# Recognizing a GNAT family acetyltransferase with a minibinder

The target, a GNAT family N-acetyltransferase from Paenibacillaceae, presents a chemically mixed site, with aromatic and aliphatic side chains among loops rich in acids and amides. A binder must cover nonpolar surface while compensating any polar groups it strips of water. All structures and binding effects described here are computed, and none is measured.

Target sequence: MNVTDLVRHARLVQVTRETLPEVHAMWLEAADWMKSQGINQWIASQLTLEAVDYCYSIGYMFIAKSDGESIGTFFLVKAEPDLWGDEGNQADCAYLHRLVVKRAYAGLGLGYRLLDLAAERLREQNLQVFRLDCMADSPKLNELYRKAGFTFRRRVDGDGWSANLYEKPLN

Starting binder, a helical protein of 64 residues: MKRARRFYLDAHARVFARGTAGRFFDLARQAARFFRENGDREMEQISLSEAETGLFDFSLLDRY

Modelled complex:
Amino acid sequence: MNVTDLVRHARLVQVTRETLPEVHAMWLEAADWMKSQGINQWIASQLTLEAVDYCYSIGYMFIAKSDGESIGTFFLVKAEPDLWGDEGNQADCAYLHRLVVKRAYAGLGLGYRLLDLAAERLREQNLQVFRLDCMADSPKLNELYRKAGFTFRRRVDGDGWSANLYEKPLN
Amino acid sequence: MKRARRFYLDAHARVFARGTAGRFFDLARQAARFFRENGDREMEQISLSEAETGLFDFSLLDRY
Repeated sequence: MNVTDLVRHARLVQVTRETLPEVHAMWLEAADWMKSQGINQWIASQLTLEAVDYCYSIGYMFIAKSDGESIGTFFLVKAEPDLWGDEGNQADCAYLHRLVVKRAYAGLGLGYRLLDLAAERLREQNLQVFRLDCMADSPKLNELYRKAGFTFRRRVDGDGWSANLYEKPLN
Repeated sequence: MKRARRFYLDAHARVFARGTAGRFFDLARQAARFFRENGDREMEQISLSEAETGLFDFSLLDRY
């Protein structure tokens, strides 16, 4: 299977309780890779199956598949007041978290493809705004979101962390 | 104080499950200070444990 077909054939499959361990494994791979790169965004000991199950219970969790192969995952919620404040409760918004492309498929533009698939799903639900965030000190993620058409809104700082908040109109 | 406990436990769960590690630690330290200043020793100790270990006990959501 060539790279163009891999990207083009990617589709979302909604996660079930039976596939939660697969999501968990992808989270752990991403955390291990980030650690190897000096990126302290995720700590593997915090990425428990219980945390995956919690996300499943409060939002919409997906695996991206291409020709029978799982290539990545992400998680969507419709409210994010913890980081966005009152704006995080606005109707017609969705928030993406835990975006992962498996290391075997890295460097092929699949991050952009997964964001497009997410946007398509959100348009089908008549949502108007697609939001996400990343560490302010992550040049690669900030570049990904800007090139994917997201607009920077603001930076939020805390003790030992920071986040850049992004949004993109869906219509 | 019950409402404050629930508010922080809900936020801790969300940040633990979908936030960055740094944000979780910051939230845990903030909660520990808040509960200390308000005389809630139980929640202070829970929050300090979260700040030390980086772990959240999801069973707490059923307790409060």

Each trial alters the binder and is compared with the template, the best design up to that point.

## 1. Phenylalanine 24 to arginine

Phe24, in the binder's second helix, only grazes target Gln46. Predicted affinity decreases sharply with arginine, and no reliable complex emerges. The position may tolerate charge poorly, though there are no contacts to confirm this.

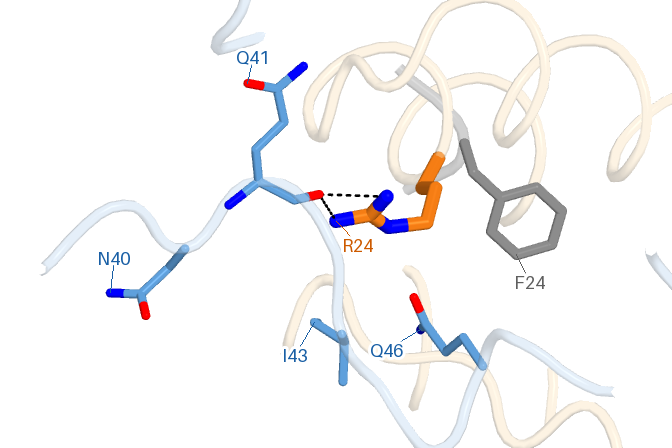
Phenylalanine 24 to arginine near target Ile43 and Gln46, with the old side chain gray, the new one orange and target residues blue. Dashes in these pictures mark polar contacts in a single prediction; a bond that most other predictions lack is treated as absent in the text.

## 2. Alanine 17 to leucine

Ala17, in the first helix, rests against target Tyr54, and its backbone hydrogen-bonds to target Arg98. The substitution is predicted to be harmful. The binder's placement becomes uncertain, perhaps because leucine fits awkwardly where the backbone approaches the target so closely.

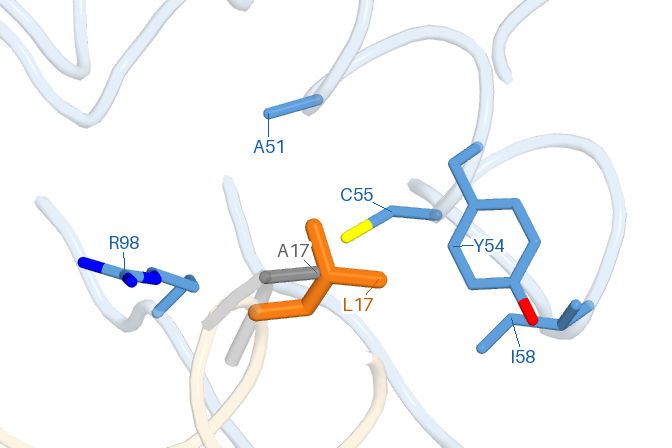
Alanine 17 to leucine, with target Ala51, Tyr54 and Arg98.

## 3. Aspartate 26 to leucine

Asp26, in the second helix, lies against target Asp159 and Trp161. Despite the nearby like charge, it hydrogen-bonds to the backbone of the former and to the latter. Leucine is predicted to be very harmful and yields no dependable binding geometry. Losing the hydrogen bonds probably costs more than relieving the repulsion gains.

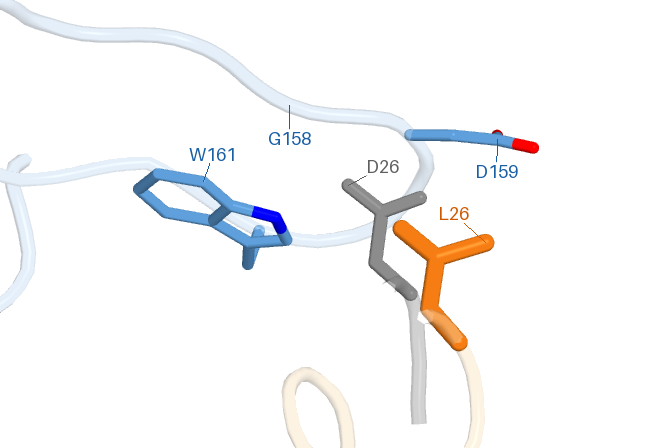
Aspartate 26 to leucine, with target Asp159 and Trp161.

## 4. Phenylalanine 24 to isoleucine and glutamate 50 to leucine

Phe24 makes marginal contact with target Gln46, while the binder's Glu50, in the third helix, has no consistent partner on the target. Predicted affinity increases, and the double variant becomes the template.

Ile24 and the binder's Leu55 now both pack against Gln46, while Leu50 stays out of steady contact. Isoleucine may fit better, or leucine may stabilize the binder's helix, but their contributions cannot be separated.

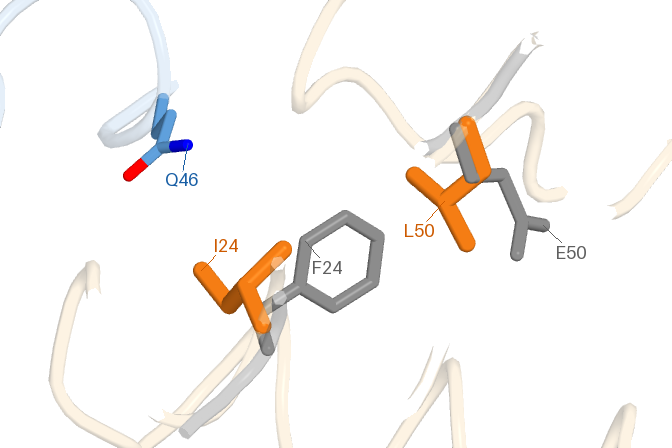
Phenylalanine 24 to isoleucine and glutamate 50 to leucine, with target Gln46.

## 5. Glycine 54 to tyrosine

The binder's Gly54 sits in a loop and hydrogen-bonds through its backbone to target Gln46. Tyrosine brings a large decrease in predicted affinity, leaving no trustworthy model of the complex. The loop may need a conformation, or a closeness of approach, that glycine allows.

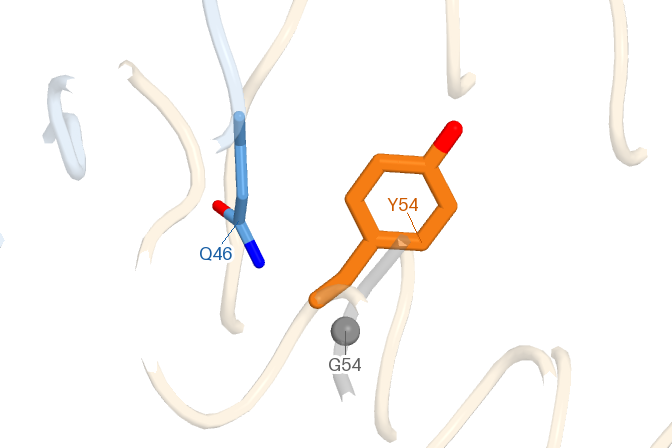
Glycine 54 to tyrosine near target Gln46, with the variant laid onto the earlier design's pose.

## 6. Glycine 22 to alanine

Gly22, in the second helix, just brushes target Asp159, Gly160 and Trp161. Alanine is predicted to be helpful and joins the template.

The added methyl group meets Trp161, although binder Arg29 loses its hydrogen bond to the Asp159 backbone. Alanine probably fills a small gap beside the indole ring, and it also favors a helix more than glycine does.

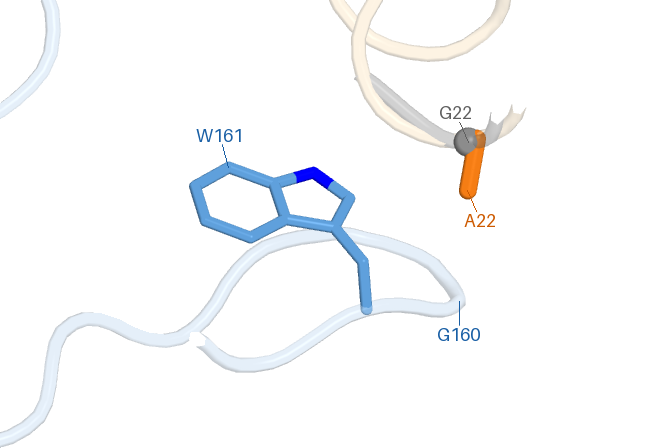
Glycine 22 to alanine, with target Gly160 and Trp161.

## 7. Phenylalanine 25 to arginine

Phe25, in the second helix, lightly touches target Ile43 and Gln46. With arginine, predicted affinity decreases. The new side chain finds no lasting partner, and binder Ile24 loses contact with Gln46. A long, charged residue may be unwelcome at this partly nonpolar edge.

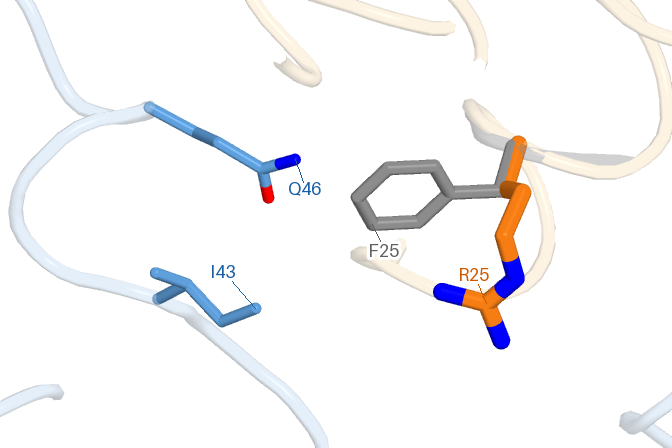
Phenylalanine 25 to arginine, with target Ile43 and Gln46.

## 8. Arginine 14 to lysine

Arg14, in the first helix, lies against target Asp82 and forms a salt bridge with it. Although it preserves the charge, lysine is predicted to be very harmful.

Lys14 scarcely reaches target Tyr54 and Asp82. Binder Leu61 gains contact with Tyr54, but Val15 and Arg18 lose their contacts with Asp82, and Arg18 its hydrogen bond to the backbone of target Ala79. Arginine's reach and forked guanidinium group seem to matter beyond charge alone.

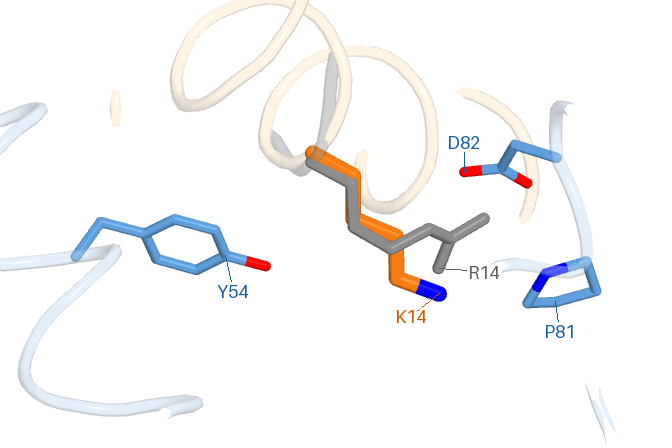
Arginine 14 to lysine, with target Tyr54, Pro81 and Asp82.

## 9. Arginine 18 to tyrosine

Arg18, in the first helix, forms salt bridges with target Glu80 and Asp82, hydrogen-bonds to the Ala79 backbone, and contacts His97. Predicted affinity increases with tyrosine, which is carried forward in the template.

Tyr18 nestles against target Cys55, Phe75 and His97. Binder Leu61 picks up target Tyr54, while Arg14 packs less closely on Asp82 but keeps its salt bridge. Burying a ring in this largely nonpolar pocket plausibly yields more than the lost salt bridges, which compete with water.

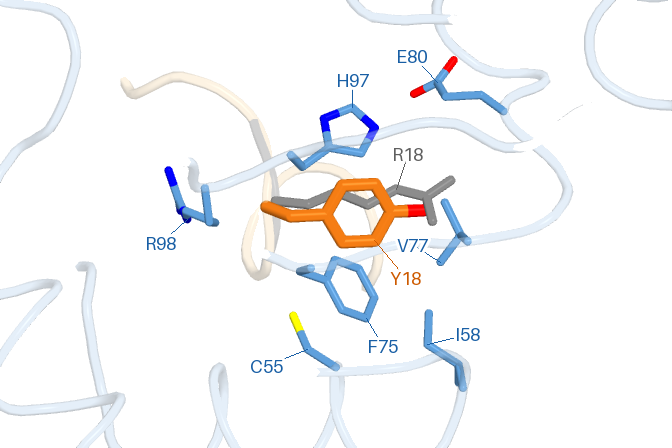
Arginine 18 to tyrosine, with target Cys55, Phe75, Glu80 and His97.

## 10. Alanine 11 to leucine and phenylalanine 25 to alanine

Ala11, in the first helix, skims target Asp82, as Phe25 does target Ile43 and Gln46. Together the substitutions are predicted to be very harmful.

Leu11 presses on Asp82, binder Arg23 gains a salt bridge to that residue, and Ala25 makes no steady contact. Binder Val15, Phe16 and Ile24 lose their packing on Asp82, Ala51 and Gln46, respectively. Leucine may crowd the acidic loop, but neither substitution is isolated.

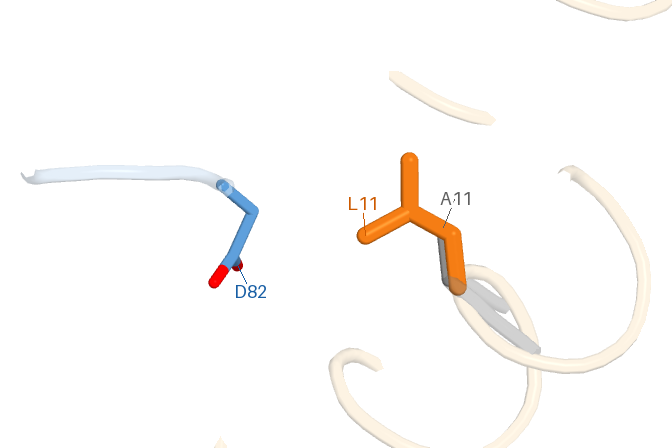
Alanine 11 to leucine, with target Asp82.

## 11. Tyrosine 18 to leucine

Tyr18 occupies the pocket formed by target Cys55, Phe75 and His97. Leucine is predicted to be harmful. It touches the same three residues, so the contacts alone do not explain the loss. A broad, flat ring may complement the pocket better than a branched chain.

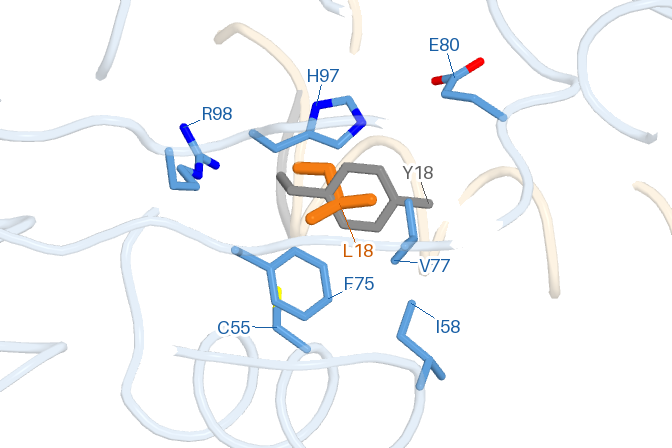
Tyrosine 18 to leucine, with target Cys55, Phe75 and His97.

## 12. Alanine 17 to isoleucine and tyrosine 18 to alanine

Ala17 contacts target Ala51 and Tyr54 and hydrogen-bonds to Arg98, while Tyr18 fills the adjacent pocket. Predicted affinity decreases steeply.

Ile17 keeps the backbone hydrogen bond and reaches target Tyr54, Cys55, Ile58 and Phe75, but Ala18 retains only His97. Elsewhere, binder Arg14, Phe16 and Phe25 gain contacts and Ile24 loses one. Bulk at position 17 apparently cannot replace the ring at 18, though either change could be responsible.

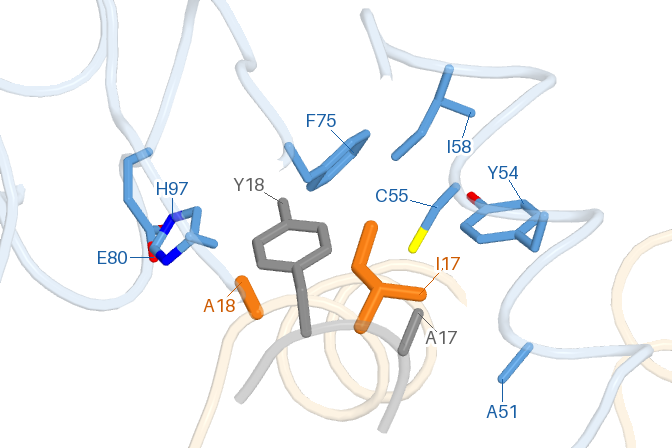
Alanine 17 to isoleucine and tyrosine 18 to alanine, with target Tyr54, Cys55, Phe75 and His97.

## 13. Tyrosine 18 to phenylalanine and phenylalanine 58 to lysine

Tyr18 contacts target Cys55, Phe75 and His97. Phe58, in the fourth helix, covers target Glu50, Ala51 and Tyr54. The pair is predicted to be harmful.

Phe18 keeps the pocket contacts. Lys58 gives up Ala51 and forms a salt bridge with target Asp53. Binder Leu61 leaves Tyr54, while Arg14 and Arg23 gain contacts with target Pro81 and Glu80. The cost could lie in the missing hydroxyl or in poorer nonpolar coverage around Tyr54.

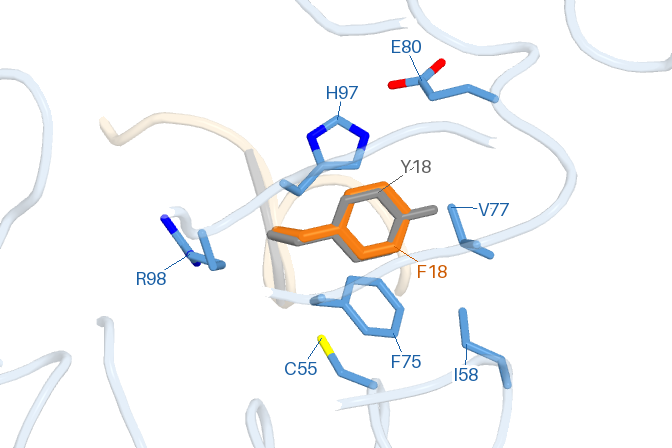
Tyrosine 18 to phenylalanine, with target Cys55, Phe75 and His97.

## 14. Aspartate 26 to tyrosine

Asp26 hydrogen-bonds to target Trp161 and the Asp159 backbone. A large decrease in predicted affinity follows its replacement. Tyr26 lies against target Gly158, Asp159 and Trp161 but makes neither bond, and binder Leu55 slips off target Gln46. As with leucine, the result suggests that this position needs a compact hydrogen-bonding group.

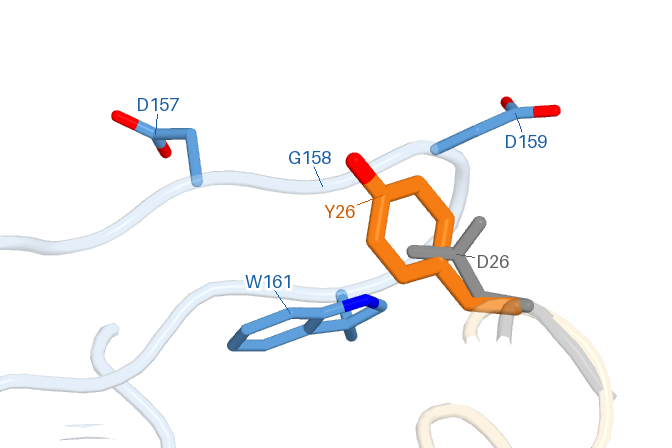
Aspartate 26 to tyrosine, with target Gly158, Asp159 and Trp161.

## 15. Arginine 14 to glutamine

Arg14 pairs with the carboxylate of target Asp82. Glutamine is predicted to be harmful. It makes only glancing contact with target Tyr54, and new salt bridges from binder Arg23 to Glu80 and Asp82 do not make up the difference. Since neither glutamine nor lysine holds Asp82, the guanidinium group is probably what counts.

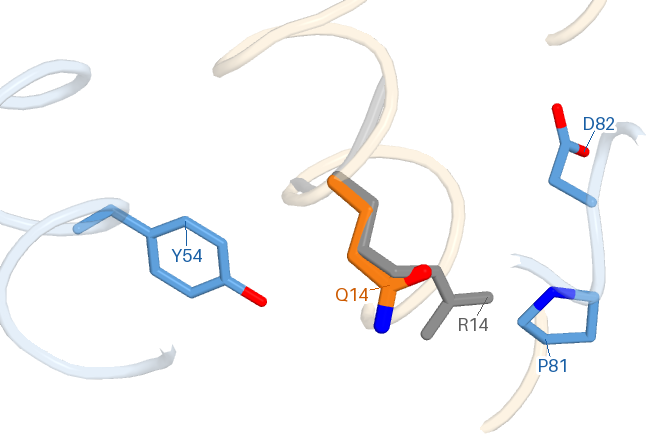
Arginine 14 to glutamine, with target Tyr54 and Asp82.

## 16. Phenylalanine 25 to serine

Phe25 sits at the fringe of target Ile43 and Gln46. Serine is predicted to be harmless but offers no clear gain, so the template stands. Ser25 has no regular partner, and binder Ile24 loses Gln46, just as with arginine. The ring thus appears dispensable, and arginine's penalty more likely reflects its own charge or length.

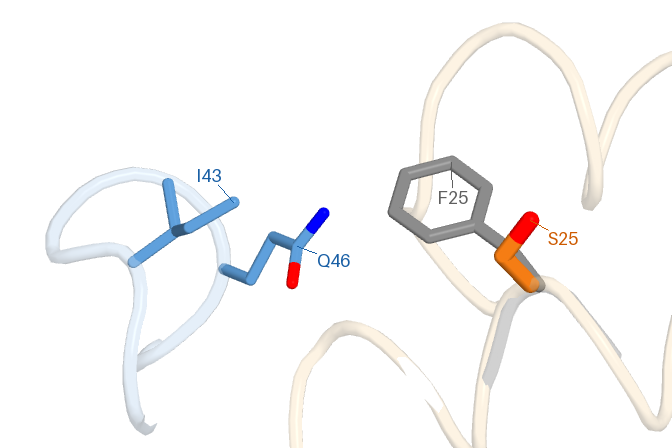
Phenylalanine 25 to serine, with target Ile43 and Gln46.

## 17. Phenylalanine 58 to leucine

Phe58 spreads over target Glu50, Ala51 and Tyr54. Predicted affinity is essentially unchanged with leucine, and the template is kept. Leu58 retains Glu50 and Tyr54, while binder Tyr18 gains target Ile58 and Ile24 loses Gln46. A sizable nonpolar side chain seems sufficient here, aromatic or not.

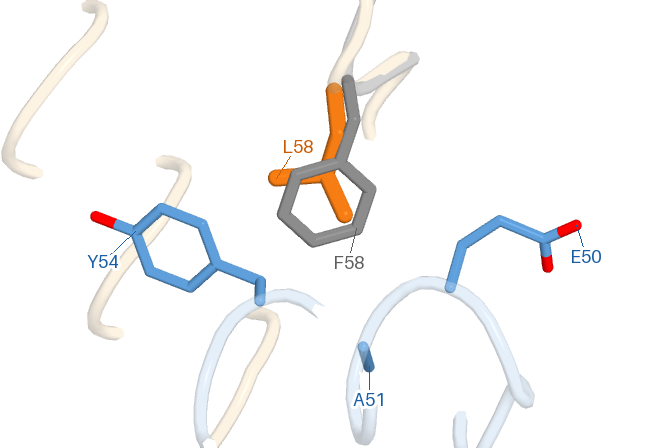
Phenylalanine 58 to leucine, with target Glu50, Ala51 and Tyr54.

## 18. Arginine 23 to leucine

Arg23, in the second helix, stretches across target Leu83 and Trp161. Predicted affinity decreases on substitution. Leu23 touches only Trp161, and binder Gly19 loses its backbone hydrogen bond to target Arg98. Arginine probably has the length to span both residues, and its charge may suit the acidic loop nearby.

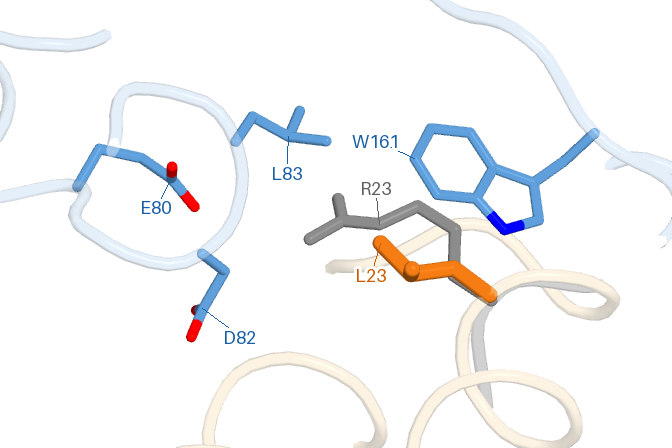
Arginine 23 to leucine, with target Leu83 and Trp161.

## The resulting design

The best design is the template from trial 9, which carries Tyr18, Ala22, Ile24 and Leu50. Its interface is confidently modelled, and its predicted affinity is far higher than that of the starting binder.

Final sequence: MKRARRFYLDAHARVFAYGTAARIFDLARQAARFFRENGDREMEQISLSLAETGLFDFSLLDRY

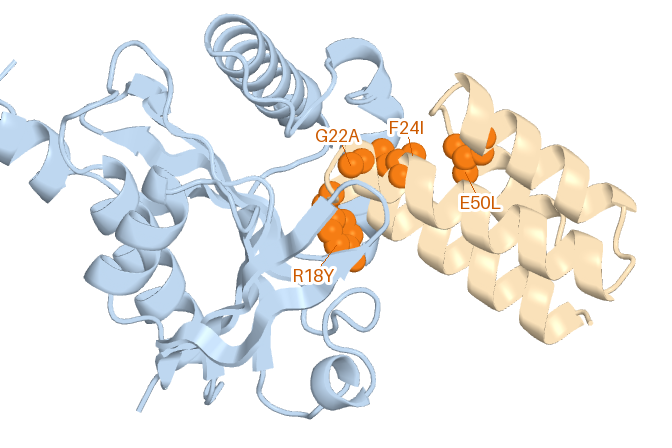
The final complex, with the target pale blue, the binder pale orange and the side chains that differ from the start as orange spheres.

## What this target wants from a binder

The predictions favor tyrosine at binder position 18, in the pocket of target Cys55, Phe75 and His97, and a nonpolar residue at 58, over target Tyr54. Around target Trp161, they favor a small methyl group at 22, arginine at 23 and a hydrogen-bonding aspartate at 26. Arginine at 14 is the preferred partner for target Asp82. Isoleucine at 24 sits well against target Gln46, although its predicted benefit appears only together with Leu50.

Alanine at 17 and glycine at 54, whose backbones hydrogen-bond to the target, are best kept small, whereas position 25 tolerates serine. The predictions argue against arginine at 24 or 25, leucine at 18 or 23, leucine or tyrosine at 26, and even the conservative lysine at 14. Throughout, they favor matching each side chain's shape and polar groups to its surroundings over simply adding bulk or salt bridges.